Interviewer: How does a small protein grip a surface where acidic side chains lie beside an exposed tryptophan and a greasy loop? That is the problem at this site on a Rieske (2Fe-2S) protein from Alphaproteobacteria.

The target is: MTNWVKAALTKDVSDDSIQQLNINGCKVALYRCGEEYFATSDVCTHAYALLSDGWLDGYEIECPLHGARFDVRTGAALTSPAETALATYPVRVAGDAVEIDVTSAPSNPDAST

The starting minibinder is: SREEYRRYRIEQFIEEAKGMYERYLRFLERKYGGDKEKQRELLRKFFRVVKKLFRRLLRELYQ

Predicted structure:
């Protein structure tokens, strides 16, 4: 079962932009590349830094701290120091909304005792 | 000592910030190399990020 949530309006997401989102307690980055949208974890797998604080060039997101680059379409780590791929989430456009499928998002950590 | 550790961490942050700045300048020239106004706008945003990261470090070191 999919769990689509409204993440943004298309008019509010500029080309080449990165939006920082919090979905179910998870930090998510939403990228716009032309008319395509992609979503990954916002947390760099190399070190704690937010990819939404980095910069997008084509399909490559560069982490601000140590310059790790990832492909936003697949999450693949493209350069050292990163070796582990980012988690990705399906994205769709529904009308004027950008929606993200959060089925694979981690459980809310505050639910544990 | 705590003071030596704090100094070490701050010096490390300064070196990291220099690297961030150099990579970002190269990116801005590559992508926006005819548009100095856009580059300045994006540099302001970049320095907000650097400031955010530095404040996070200070909270860690002094709290």
């Amino acid at each position: 079962m999919t769990n689509w949530v409204k993440a943004a309006l298309t008019k509010d997401v500029s080309d080449d932009s990165i939006q920082q989102l919090n979905i179910n307690g998870c930090k998510v980055a939403l990228y716009r590349c032309g008319e395509e949208y992609f979503a990954t974890s916002d947390v760099c797998t190399h070190a704690y830094a937010l990819l939404s604080d980095g910069w997008l060039d084509g399909y490559e997101i560069e982490c601000p701290l140590h310059g790790a680059r990832f492909d936003v379409r697949t999450g693949a780590a493209l350069t050292s120091p990163a070796e582990t791929a980012l988690a990705t989430y399906p994205v769709r456009v529904a009308g004027d909304a950008v929606e993200i499928d959060v089925t694979s998002a981690p459980s809310n950590p505050d639910a544990s005792t | 000592s705590r003071e030596e550790y704090r100094r070490y961490r701050i010096e490390q942050f300064i070196e990291e910030a220099k690297g961030m700045y150099e990579r970002y300048l190269r990116f801005l020239e590559r992508k926006y190399g005819g548009d100095k106004e856009k580059q300045r706008e994006l540099l302001r945003k970049f320095f907000r990020v650097v400031k955010k990261l530095f404040r996070r470090l200070l909270r860690e070191l002094y709290q």

Designer: It needs to cover nonpolar patches without stranding charges, using two helices. Every structure and binding outcome here comes from computation, with no measurement behind it.

Interviewer: Imagine the binder with M20F+L53E. How does its affinity compare with the starting baseline?

Designer: It is predicted to be lower. F20 keeps methionine's contacts with the target's P64 and L65 and adds W55, but E53 brings negative charge near the target's D53. Binder R23 and K31 also lose hydrogen bonds to the target's backbone. Either substitution could be responsible.

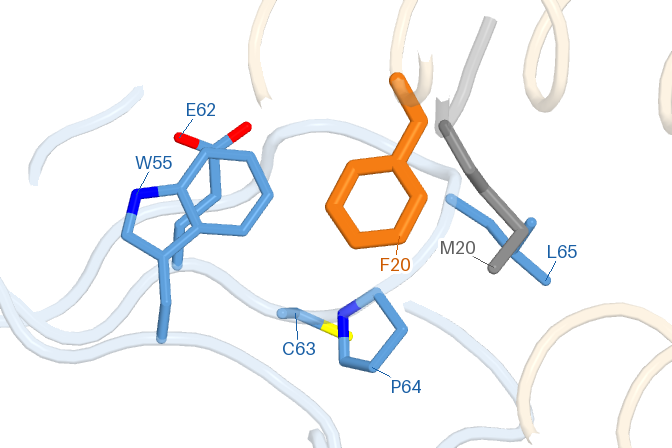
M20F beside target W55 and E62 through L65, with the old side chain gray, the new one orange and target residues blue. Only one of the repeated predictions is pictured each time, with dashes for its possible hydrogen bonds; the description keeps to bonds found in a majority of the models.

Interviewer: Which way does R30I+R56Q push binding?

Designer: Downward, in the prediction. Isoleucine cannot replace R30's salt bridge to the target's D57. On the second helix, R56 lies against the target's Y48 and hydrogen-bonds to its backbone, whereas glutamine only grazes it.

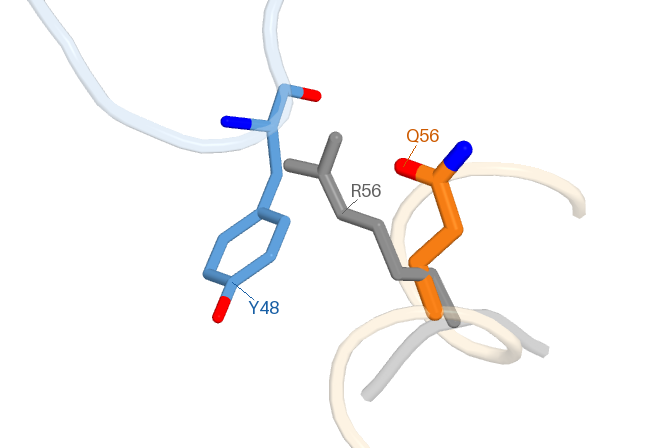
R56Q near target Y48.

Interviewer: Does the M20Y+Y24W mutant bind more tightly?

Designer: No, computed binding is weaker. Both new rings touch the target's W55, and packing around its P64 and L65 grows, yet the same backbone hydrogen bonds from binder R23 and K31 disappear. Perhaps the bulk shifts the first helix.

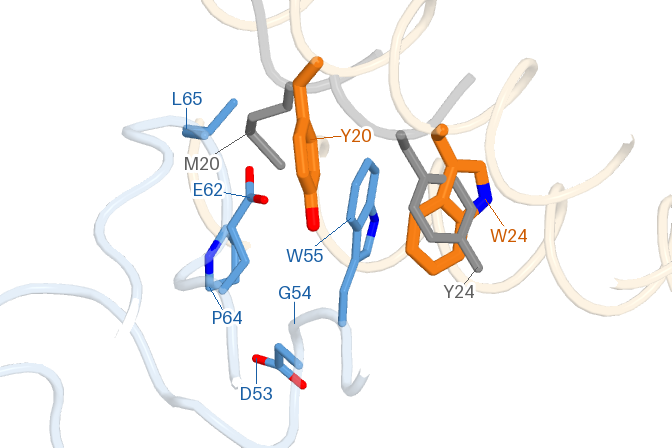
M20Y+Y24W with target W55, P64, L65 and their neighbors.

Interviewer: How does affinity compare with R23Y+K31N?

Designer: It is expected to be far lower, with no reliable binding arrangement. In the baseline, R23 pairs with the target's E62 and K31 with its D16, and both hydrogen-bond to its backbone. Two positive partners for an acidic surface go at once, so I cannot separate their effects.

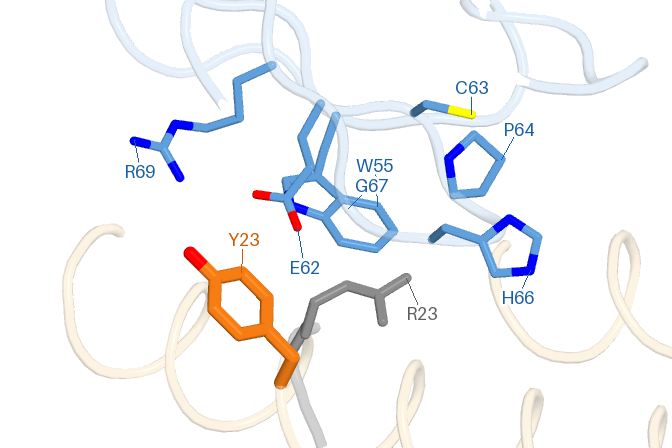
R23Y overlaid on the earlier pose, near target W55, E62, P64 and H66.

Interviewer: Where does F27R send binding?

Designer: Sharply down, by prediction, and the mutant's placement is uncertain. F27 lies across the target's W55, L56 and D57. Arginine might seem suited to the aspartate, but this spot apparently needs a nonpolar ring more.

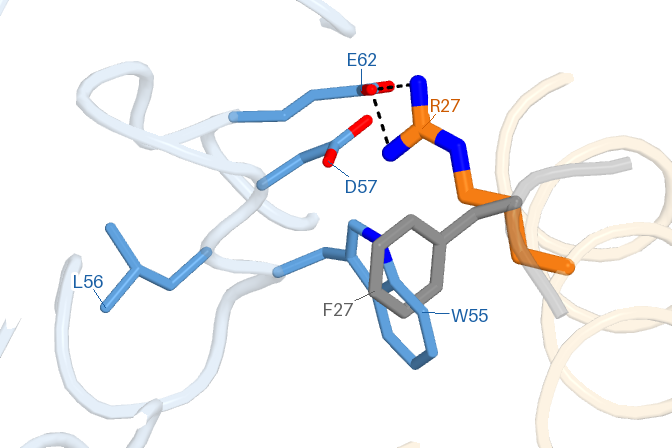
F27R with target W55, L56, D57 and E62.

Interviewer: Is R30V+R56A a tighter binder?

Designer: No, it is modelled as weaker. Neither short side chain keeps steady contact, so the bridge to the target's D57 and the hold on its Y48 both go.

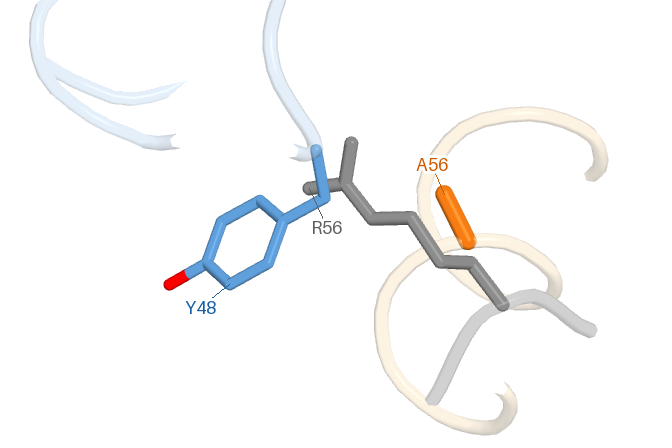
R56A near target Y48.

Interviewer: Suppose only Y24L+R56E differs from the baseline. What happens to affinity?

Designer: Predicted affinity is roughly unchanged. Leucine still meets the target's W55, while E56 lets go of its Y48. Binder F46 leaves W55, but K31 and K45 gain contacts. This hints that losing R30 mattered more than losing R56 earlier, though compensation is possible.

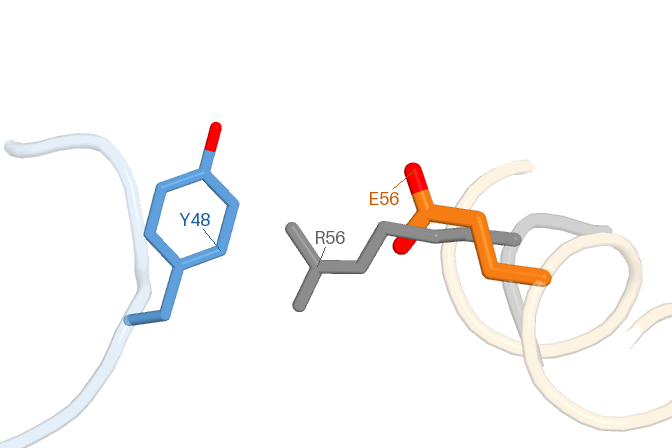
R56E near target Y48.

Interviewer: In which direction does R23I+Y24F move binding?

Designer: Upward, according to the prediction, so this becomes the baseline. I23 gives up arginine's salt bridge and hydrogen bonds to rest against the target's E62 and H66, while binder R30 picks up the pairing with E62. F24 stays on the target's W55 without tyrosine's hydroxyl. A less polar center may suit the site, but the substitutions share the credit.

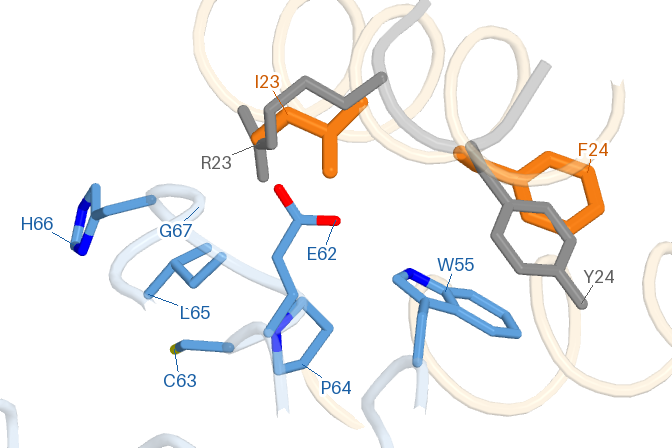
R23I+Y24F with target W55 and E62 through G67.

Interviewer: Does R30K+L53F tighten binding further?

Designer: Yes, computed binding is tighter, and both carry forward. K30 keeps the bridge to the target's D57, though not E62, and binder K31 pairs with D57 too. Position 53 moves from the target's Y48 to its A49 and L65, where a ring plausibly covers more nonpolar surface. Neither substitution is tested alone.

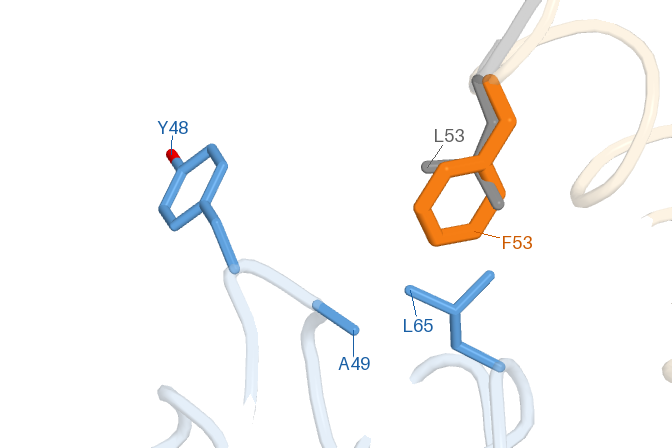
L53F with target Y48, A49 and L65.

Interviewer: How would K45I compare in affinity?

Designer: Far lower, in a prediction that finds no dependable pose. K45 hydrogen-bonds to the target's backbone at S52 and G54 while lying along D53 and W55. Isoleucine lacks both the reach and the amino group, which probably explains the loss.

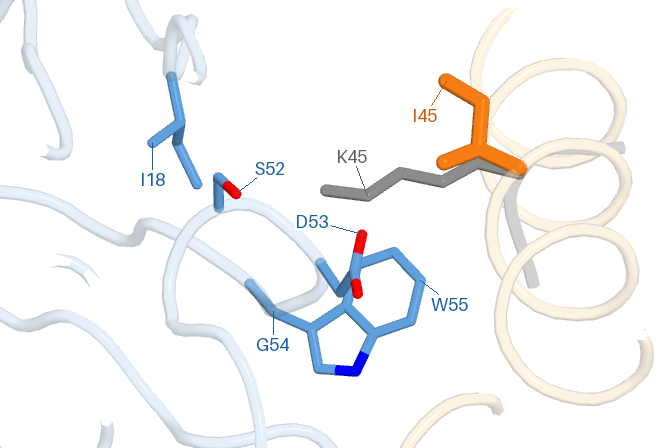
K45I overlaid on the earlier pose, near target I18 and S52 through W55.

Interviewer: Which way does F46L+K52S take binding?

Designer: Steeply downward, as modelled, and the docking becomes doubtful. The baseline has F46 against the target's W55 and K52 paired with its D53. Leucine offers less surface and serine no charge; either could matter.

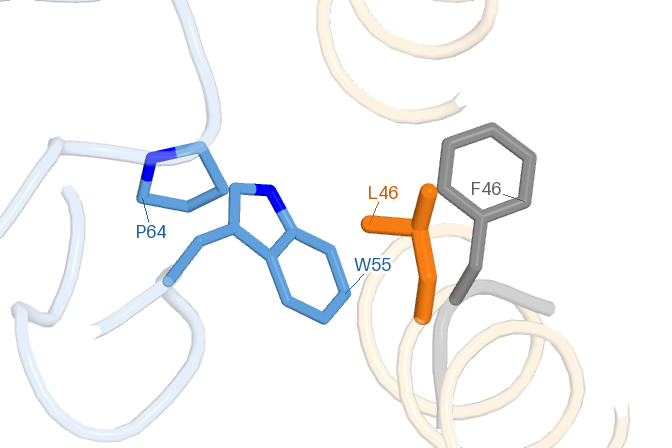
F46L overlaid on the earlier pose, near target W55 and P64.

Interviewer: Does R55E bind more tightly than the baseline?

Designer: Yes, it is predicted to, and it is kept. Neither residue at binder position 55 steadily touches the target, and binder R26 and K31 actually lose bridges to the target's E62 and D57. The contacts do not explain this gain.

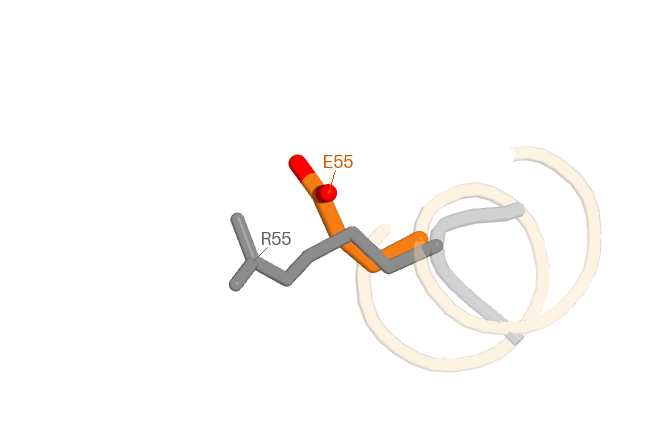
R55E, with no target residue close enough to draw.

Interviewer: Picture F24L+K52E. Where does its affinity stand?

Designer: Much lower, by computation. L24 still touches the target's W55, but E52 replaces attraction to the target's D53 with like charges side by side. Binder I23 also loses its packing. Leucine was tolerated at 24 in an earlier pairing, so I suspect the charge reversal.

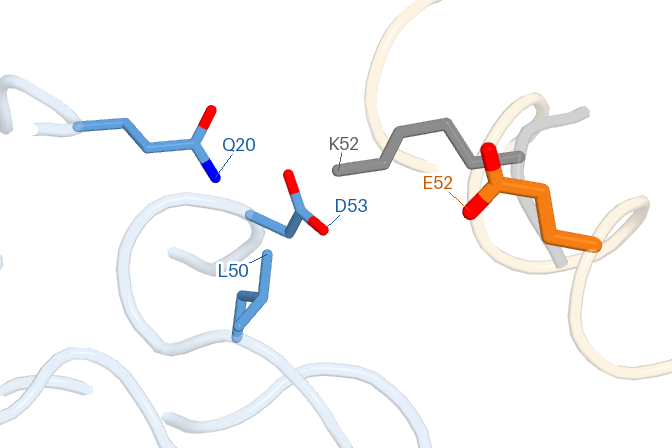
K52E with target Q20, L50 and D53.

Interviewer: What direction does K52W give?

Designer: Predicted binding falls a long way, with no trustworthy pose. Lysine both lies against the target's D53 and pairs with its charge, which tryptophan cannot do. Alongside the serine and glutamate mutants, this lone substitution suggests that position 52 needs its positive charge.

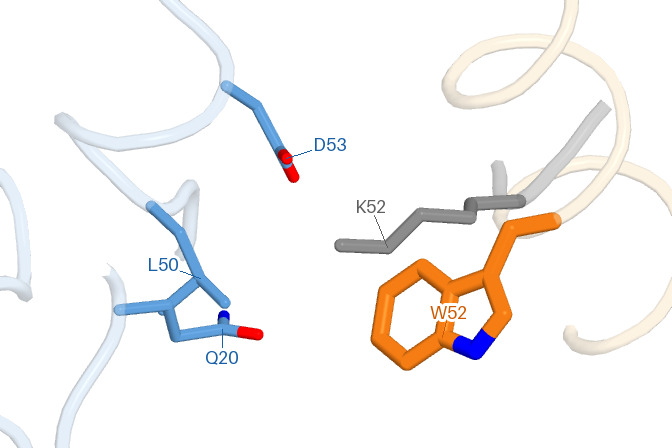
K52W overlaid on the earlier pose, near target Q20, L50 and D53.

Interviewer: Is binding tighter with K30M?

Designer: No, it is expected to be far weaker, and the complex is poorly defined. Methionine has similar length but cannot form lysine's bridge to the target's D57. Charge seems to be what counts, which fits the isoleucine and valine mutants too.

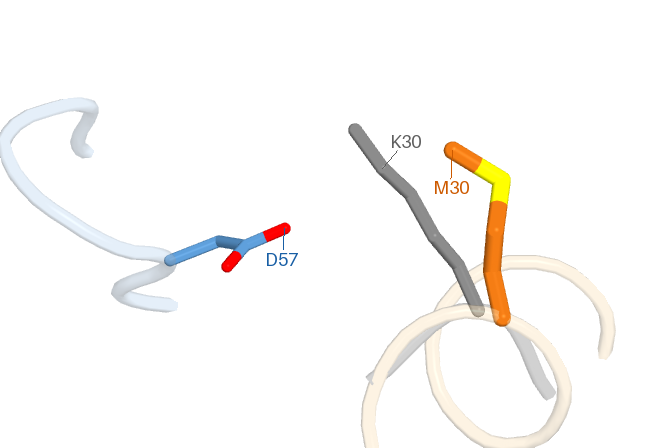
K30M overlaid on the earlier pose, near target D57.

Interviewer: And how does affinity compare for M20Y+I23R?

Designer: It is predicted to be far lower. R23 regains its bridge to the target's E62 but gives up isoleucine's contacts with H66 and G67. Y20 spreads onto the target's W55 and E62, while binder K45 and F46 lose W55. The ring may displace the second helix, though its effect is not isolated.

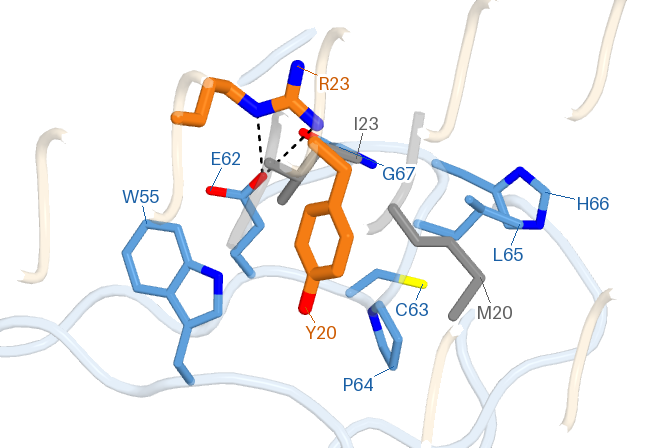
M20Y+I23R with target W55 and E62 through G67.

Interviewer: Which design comes out best overall?

Designer: The one carrying R23I+Y24F+R30K+L53F+R55E, with a confidently modelled interface and much stronger predicted binding than the start.

Its sequence is: SREEYRRYRIEQFIEEAKGMYEIFLRFLEKKYGGDKEKQRELLRKFFRVVKKFFERLLRELYQ

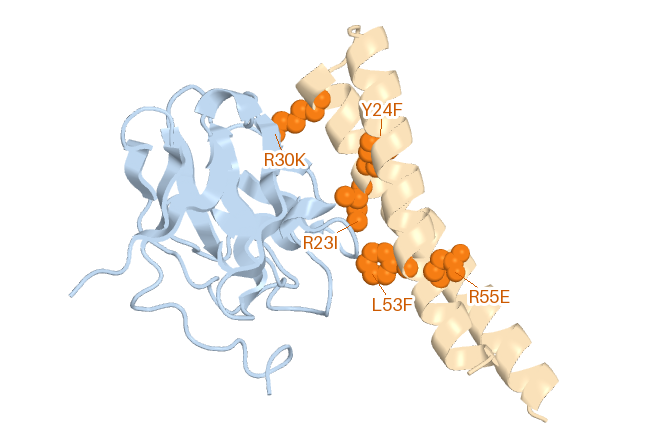
The final complex, target pale blue and binder pale orange, with side chains that differ from the start as orange spheres.

Interviewer: So what does this target want from a binder?

Designer: The predictions favor a nonpolar center edged with positive charge. Binder F24, F27 and F46 surround the target's W55, while M20, I23 and F53 cover its E62 to G67 stretch, with binder E16 hydrogen-bonding to H66. Lysines at binder positions 30, 31 and 52 meet the target's D57, D16 and D53 respectively, and K45 reaches its backbone. Glutamate at binder position 55 is favored for unclear reasons.

They disfavor stripping the charge from binder positions 30, 45 or 52 and putting arginine at 27. On the evidence of paired substitutions only, they also warn against aromatics at 20 and acids near the target's D53.